# Fitting a nanobody to a Pseudomonas tetratricopeptide repeat protein

The site on this Pseudomonas tetratricopeptide repeat protein posed a mixed chemical problem. Its helices presented tryptophans among acidic, basic and neutral polar side chains, so a binder had to cover aromatic surface while accommodating charges of both signs. All structures here were modeled, and every effect on binding is a prediction drawn from them.

Target sequence: MRFLLVLLVAGSMVGCTRWSMNHHLNSAYRAYDQGNCEAVMLELSEVDRESRNRPYIWPQTAMMRGLCLERTKFYLDAGQTYQWIINEFPKSEWAYRAKARIETLRILKFIPGPANNQAITTLPGTI

Starting nanobody: QVQLVESGGGVVQTGDSLMLSCTVSGHTFKSLNSGWFRQTPRKQREFVAAIRGIGGKTIYGNSVKGRFTVSRDNAKNMVYLRMNSLKPEDTAVYFCAVARFPFLPVTDPDVYDYWGQGTQVTVSS

Structure prediction before any mutation:
Amino acid sequence: MRFLLVLLVAGSMVGCTRWSMNHHLNSAYRAYDQGNCEAVMLELSEVDRESRNRPYIWPQTAMMRGLCLERTKFYLDAGQTYQWIINEFPKSEWAYRAKARIETLRILKFIPGPANNQAITTLPGTI
Amino acid sequence: QVQLVESGGGVVQTGDSLMLSCTVSGHTFKSLNSGWFRQTPRKQREFVAAIRGIGGKTIYGNSVKGRFTVSRDNAKNMVYLRMNSLKPEDTAVYFCAVARFPFLPVTDPDVYDYWGQGTQVTVSS
Repeated sequence: MRFLLVLLVAGSMVGCTRWSMNHHLNSAYRAYDQGNCEAVMLELSEVDRESRNRPYIWPQTAMMRGLCLERTKFYLDAGQTYQWIINEFPKSEWAYRAKARIETLRILKFIPGPANNQAITTLPGTI
Repeated sequence: QVQLVESGGGVVQTGDSLMLSCTVSGHTFKSLNSGWFRQTPRKQREFVAAIRGIGGKTIYGNSVKGRFTVSRDNAKNMVYLRMNSLKPEDTAVYFCAVARFPFLPVTDPDVYDYWGQGTQVTVSS
């Protein structure tokens, strides 16, 4: 039957994309638990490519990127990542967590404080 | 509602310089990826240059590397493309674009959510 062949092909393409995204997401969480942020970044790159039509996943993957940037001492990039979560998903639980991370980084002097505190310190902006 | 408006296009001679500007309104621009693309009637839209919102890294197409510079001014919500040593091959409509999600390849036009109307650049011999 011609219609069965068409349905099989279409179903296969959709299922493969979602499977691949979930596989890479799970692999990213395992890599994070092992302290392997290089692997996290590689796996999240695959998740991000496969989540273009799934914006609900973006604050979750961005949060993991921010945590890895923080762990590897890219504090400015981590802060900018957290700020993106806050700006784009302000009502999400990840925005709440991102605000807490930014405040901690500011208190520890790893990133510049709010405008009222800019005169006090300047942290090096590296990579 | 994000709106992008290009300006600074025109007719110039081979070897001239030109600066394009793109005004971004309706969104906090600071953490978003910004890109420049160009199109002629017979070709697919070509990647020209981009600047990442996170980290500020710049990326250039091979045909413009060393001649063009992308930059931005977050206080003015503007993206710039300085074009030096212009060639007739640079004749095209130039578009600015902004990507909401910062972790996708900036060279892929499909990742950009907001586009300007385009500005014509014509480089005569």

Numbering runs sequentially along each chain, without an antibody scheme. Every change was made in the nanobody, on the best design so far, called the template.

## CDR3 beside target R52

In trial 1, when L104A was introduced, predicted binding held steady. Leucine had rested against target D48 and R52, whereas alanine kept no stable contact. Binder V111 now leaned on R52, which may have compensated. The template stayed unchanged.

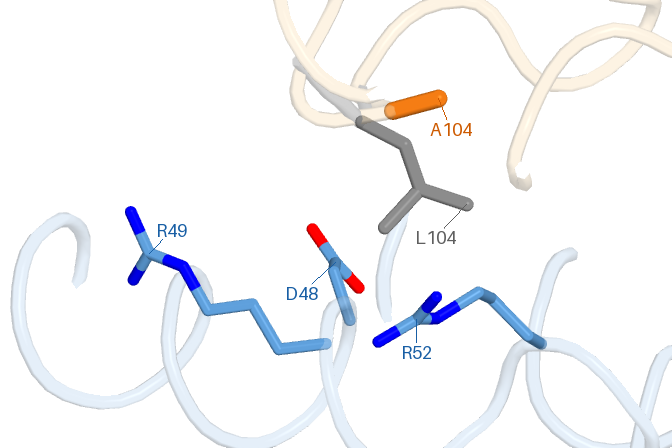
L104A near target D48, R49 and R52, with the old side chain gray, the new one orange and target residues blue. Here and below, any dashes link polar atoms that lie close in one sampled model; the description keeps to bonds found in a majority of the models.

Trial 2's V111W change did not appreciably alter the computed affinity. Valine had only grazed target R52, while tryptophan lay against both R49 and R52. Aromatic rings often pair well with arginine, but the added contact brought no evident benefit, and valine stayed.

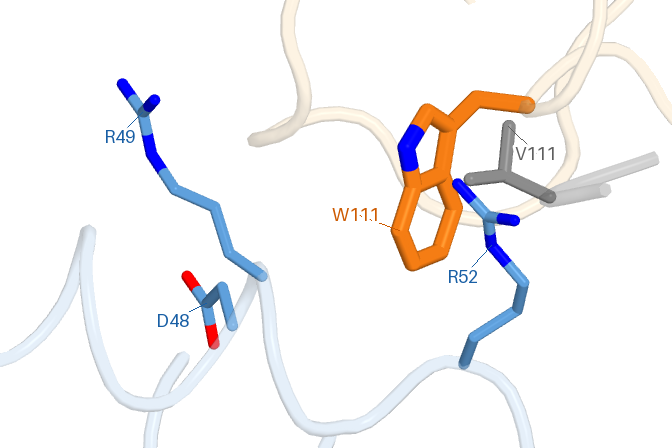
V111W beside target D48, R49 and R52.

## The loops across the helical face

With I54K, F101L and L104F in trial 3, binding was expected to be far poorer. No reliable pose emerged. The template's I54 had covered target D77, Q80 and T81, F101 had met D48, W58 and W84, and L104 had touched D48 and R52. A new charge and two reshaped hydrophobic side chains arrived together, so none could be blamed individually.

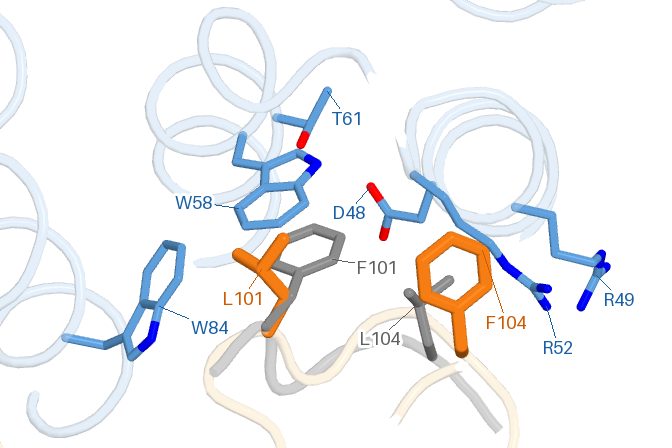
F101L and L104F laid onto the earlier pose, near target D48, R52, W58 and W84.

Trial 4 combined S31N, F103P and D108S, with a strongly unfavorable predicted effect. The complex could not be modeled confidently. Previously, S31 had touched target W84, F103 had packed against A62, R65 and T81, and D108 had formed a salt bridge with R52. Losing the ring, stiffening the loop or removing the charge could each have contributed.

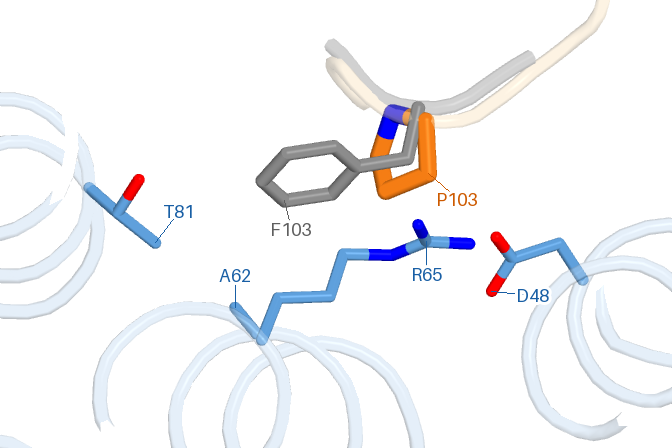
F103P among target D48, A62, R65 and T81.

When T28W, F101D and D108N were introduced in trial 5, modeled binding declined sharply. Again there was no dependable pose. T28 had only brushed target N87, and asparagine could not reproduce D108's salt bridge. Aspartate at 101 would also have put negative charge near target D48, a plausible but untested source of repulsion.

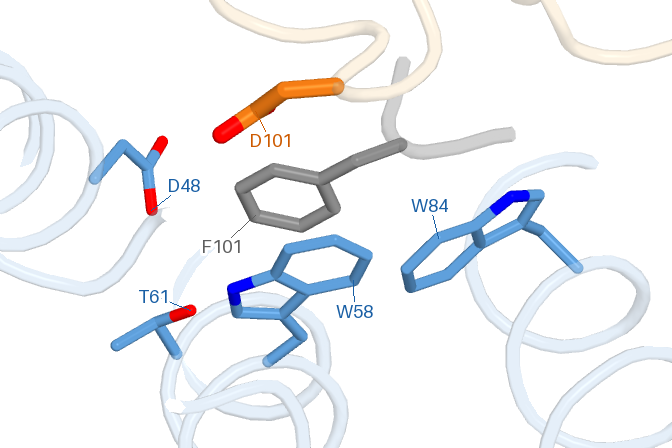
F101D near target D48, W58, T61 and W84.

The I54S change in trial 6 greatly decreased the predicted affinity. Isoleucine had lain across target D77, Q80 and T81, and with serine the nanobody had no convincing placement. Those neighbors are polar, but their side chains include carbon surface, which serine was probably too small and polar to cover.

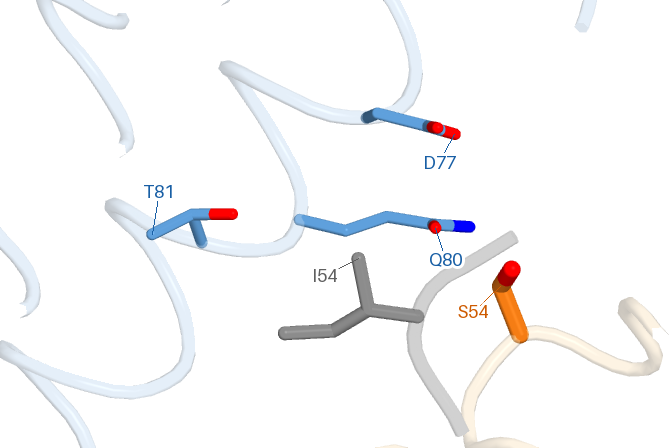
I54S laid onto the earlier pose, beside target D77, Q80 and T81.

With F103W in trial 7, binding was expected to be poorer. Tryptophan kept target A62 and R65, traded T81 for W84 and hydrogen-bonded to D48. However, the pose shifted. Binder S31 gained hydrogen bonds to target N87 and E88, while I54 left T81, G55 lost its backbone bond to Q80, and R100 lost its salt bridge with E88. The larger ring apparently fitted only at its neighbors' expense.

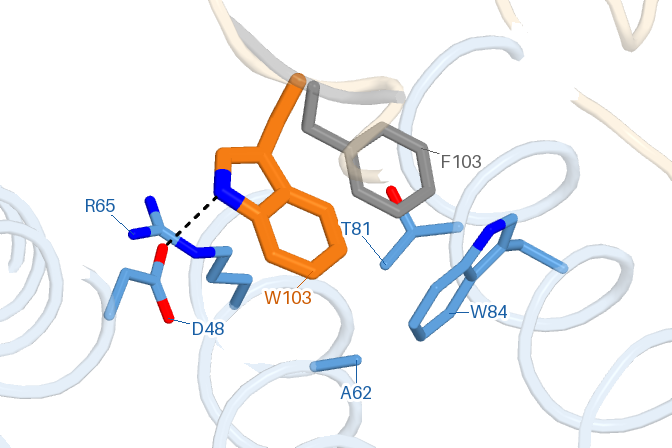
F103W with the old binder laid onto the new pose, among target D48, A62, R65, T81 and W84.

Trial 8 tested R100L, which was unfavorable for predicted binding. Arginine had packed against target W58, made a backbone hydrogen bond with W84 and paired with E88. Leucine held none of these, presumably lacking the reach and charge. As the pose moved, binder D110 gained a backbone bond with target R52, but the I54 contact with T81 and the D108 salt bridge disappeared.

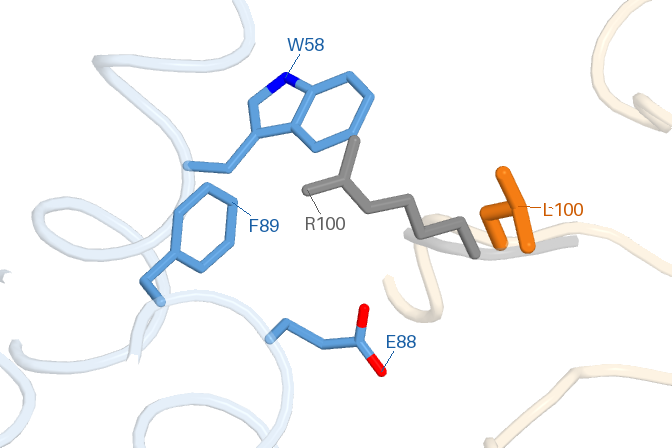
R100L near target W58, E88 and F89.

When G55S, P102R and F103Y were introduced in trial 9, computed binding fell steeply. No trustworthy pose remained. G55's backbone had bonded to target Q80, P102 had rested on W84, and F103 had sat against A62, R65 and T81. Replacing glycine and proline may have disturbed both loops, though the added tyrosine hydroxyl could also have mattered. The starting design remained the template.

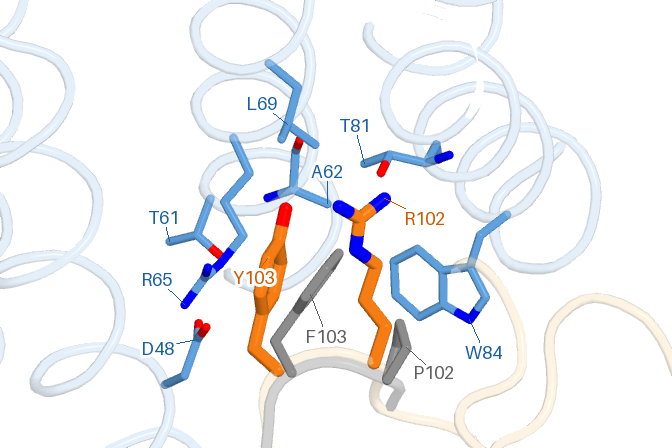
F103Y and P102R laid onto the earlier pose, near target A62, R65, T81 and W84.

## CDR2 and the surface around target D48

Trial 10's G53V change increased the predicted affinity, and it entered the template. Like glycine, valine made only glancing contact with target Q80. Binder S31 gained a backbone hydrogen bond with target W84, plus packing and a hydrogen bond with E88, while R100 lost its bonds to both. Local contacts did not explain the gain, although valine may have restrained CDR2.

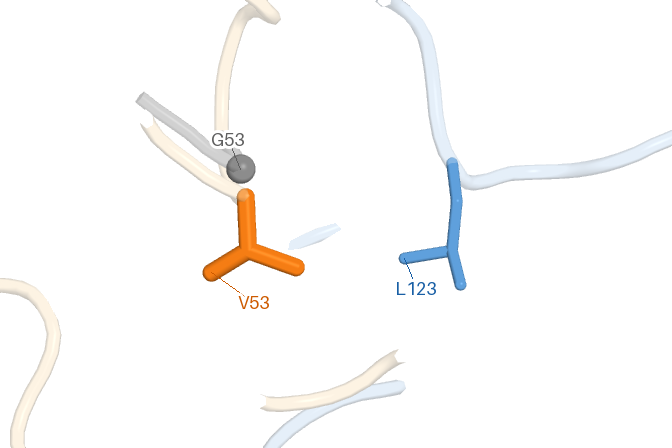
G53V near target L123.

With F101N, D108E and V111T in trial 11, binding was expected to be better, and all three were carried forward. Asparagine kept phenylalanine's contact with target W58, gave up W84 and hydrogen-bonded to D48, as suits an amide beside a carboxylate. Binder F103 picked up target T81 and W84, while I54 lost T81. D108 had by then only skimmed target R52, and E108 made no lasting contact. Position 111 remained marginal. The credit belonged to the combination.

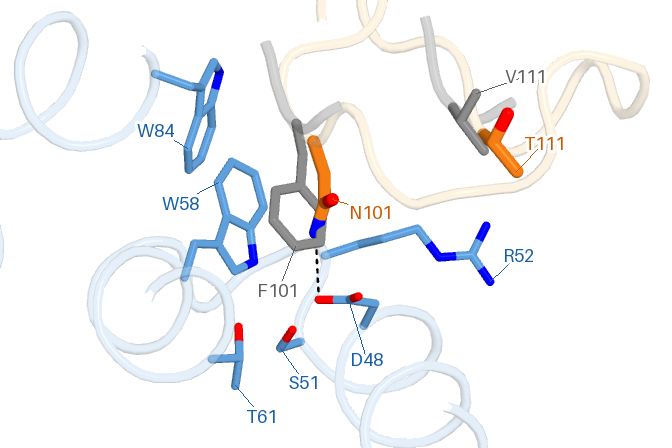
F101N and V111T near target D48, R52, W58 and W84.

Trial 12 brought N33S, I54L and K57S, a favorable set for modeled binding that joined the template. Leucine covered target Q80 and W84, as isoleucine had in the preceding design. Positions 33 and 57 had no stable target contact before or after. Elsewhere, binder K30 and S31 settled against target N87, and R100 regained its salt bridge with E88. That suggested an indirect adjustment of the loops, attributable to no single change.

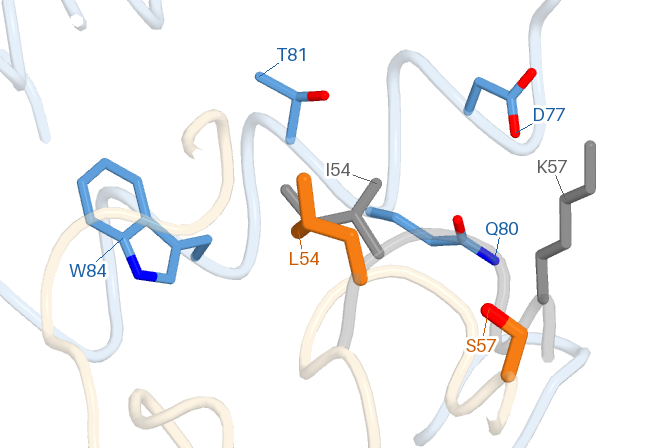
I54L and K57S near target D77, Q80, T81 and W84.

When N101Y was introduced in trial 13, predicted binding declined, so asparagine stayed. Tyrosine preserved a hydrogen bond to target D48 and contact with W58, adding a bond to T61 and packing against D48 and W84. Binder R100 also gained a backbone bond to W84. Yet F103 lost target D48 and W84, suggesting that the two rings competed for the same surface.

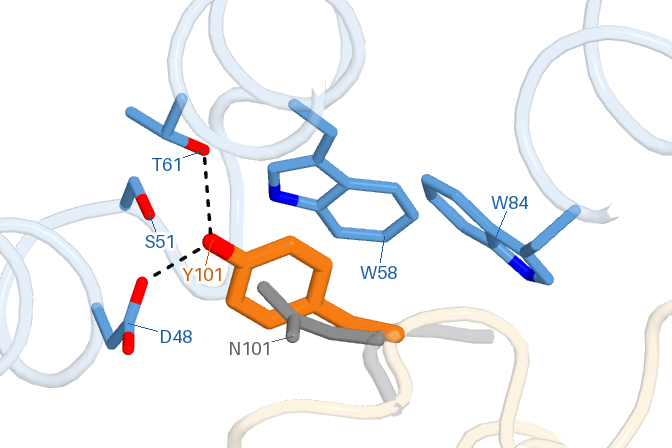
N101Y among target D48, W58, T61 and W84.

## Target G125 and the W84 patch

The G56D change in trial 14 left the computed affinity about the same. Glycine had formed a backbone-to-backbone hydrogen bond with target G125, whereas aspartate had no persistent contact. That bond appeared dispensable, but with nothing gained, the template kept glycine.

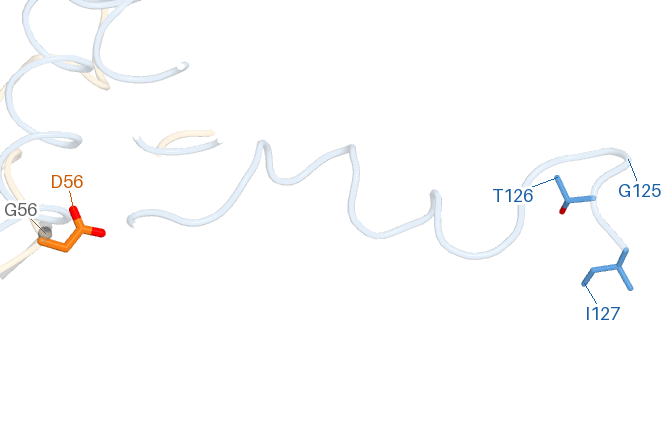
G56D beside target G125, T126 and I127.

With L54S, P102I and L104P in trial 15, binding was expected to be far poorer, and the set was dropped. Serine scarcely reached target Q80, where leucine had covered Q80 and W84. Isoleucine kept P102's contact with W84 and added T81, but proline at 104 lost D48, R49 and R52. The pose shifted, pulling binder H27 off target E88 and both K30 and S31 off N87. The result echoed I54S, although moving a proline within CDR3 could also have hurt.

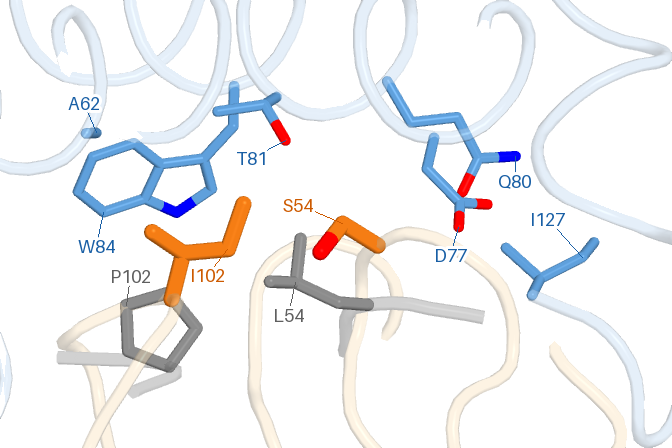
L54S and P102I near target Q80, T81 and W84.

## What this target wants

The best design came from trial 12 and carried N33S, G53V, I54L, K57S, F101N, D108E and V111T. It had a confidently modeled interface and was predicted to bind far better than the start.

Final nanobody: QVQLVESGGGVVQTGDSLMLSCTVSGHTFKSLSSGWFRQTPRKQREFVAAIRVLGGSTIYGNSVKGRFTVSRDNAKNMVYLRMNSLKPEDTAVYFCAVARNPFLPVTEPDTYDYWGQGTQVTVSS

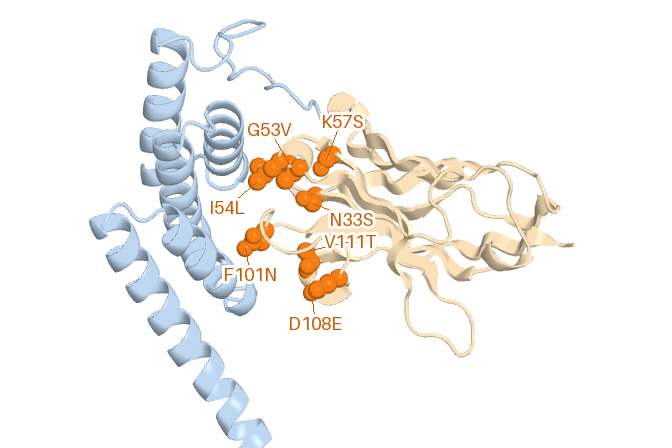
The final complex, with the target pale blue, the binder pale orange and side chains differing from the start as orange spheres.

The predictions favored an interface centered on target W84, covered by binder L54, P102 and F103. They supported a substantial aliphatic side chain at 54, phenylalanine over tryptophan at 103, and arginine at 100 to span target W58 and E88. At 101, compact asparagine could bond to target D48 while leaving room for F103, and it outperformed tyrosine.

Around that core, binder H27 and S31 hydrogen-bonded to target E88, while K30 and S31 met N87. Valine was preferred to glycine at 53, and in the final model it joined framework R72 and N74 in contacting target I127. Positions 56, 104 and 111 each tolerated a single substitution without benefit.

The predictions argued against serine at 54, leucine at 100 and oversized rings that displaced neighboring contacts. They favored side chains that let the loops sit together on the target, even over those that made more contacts individually.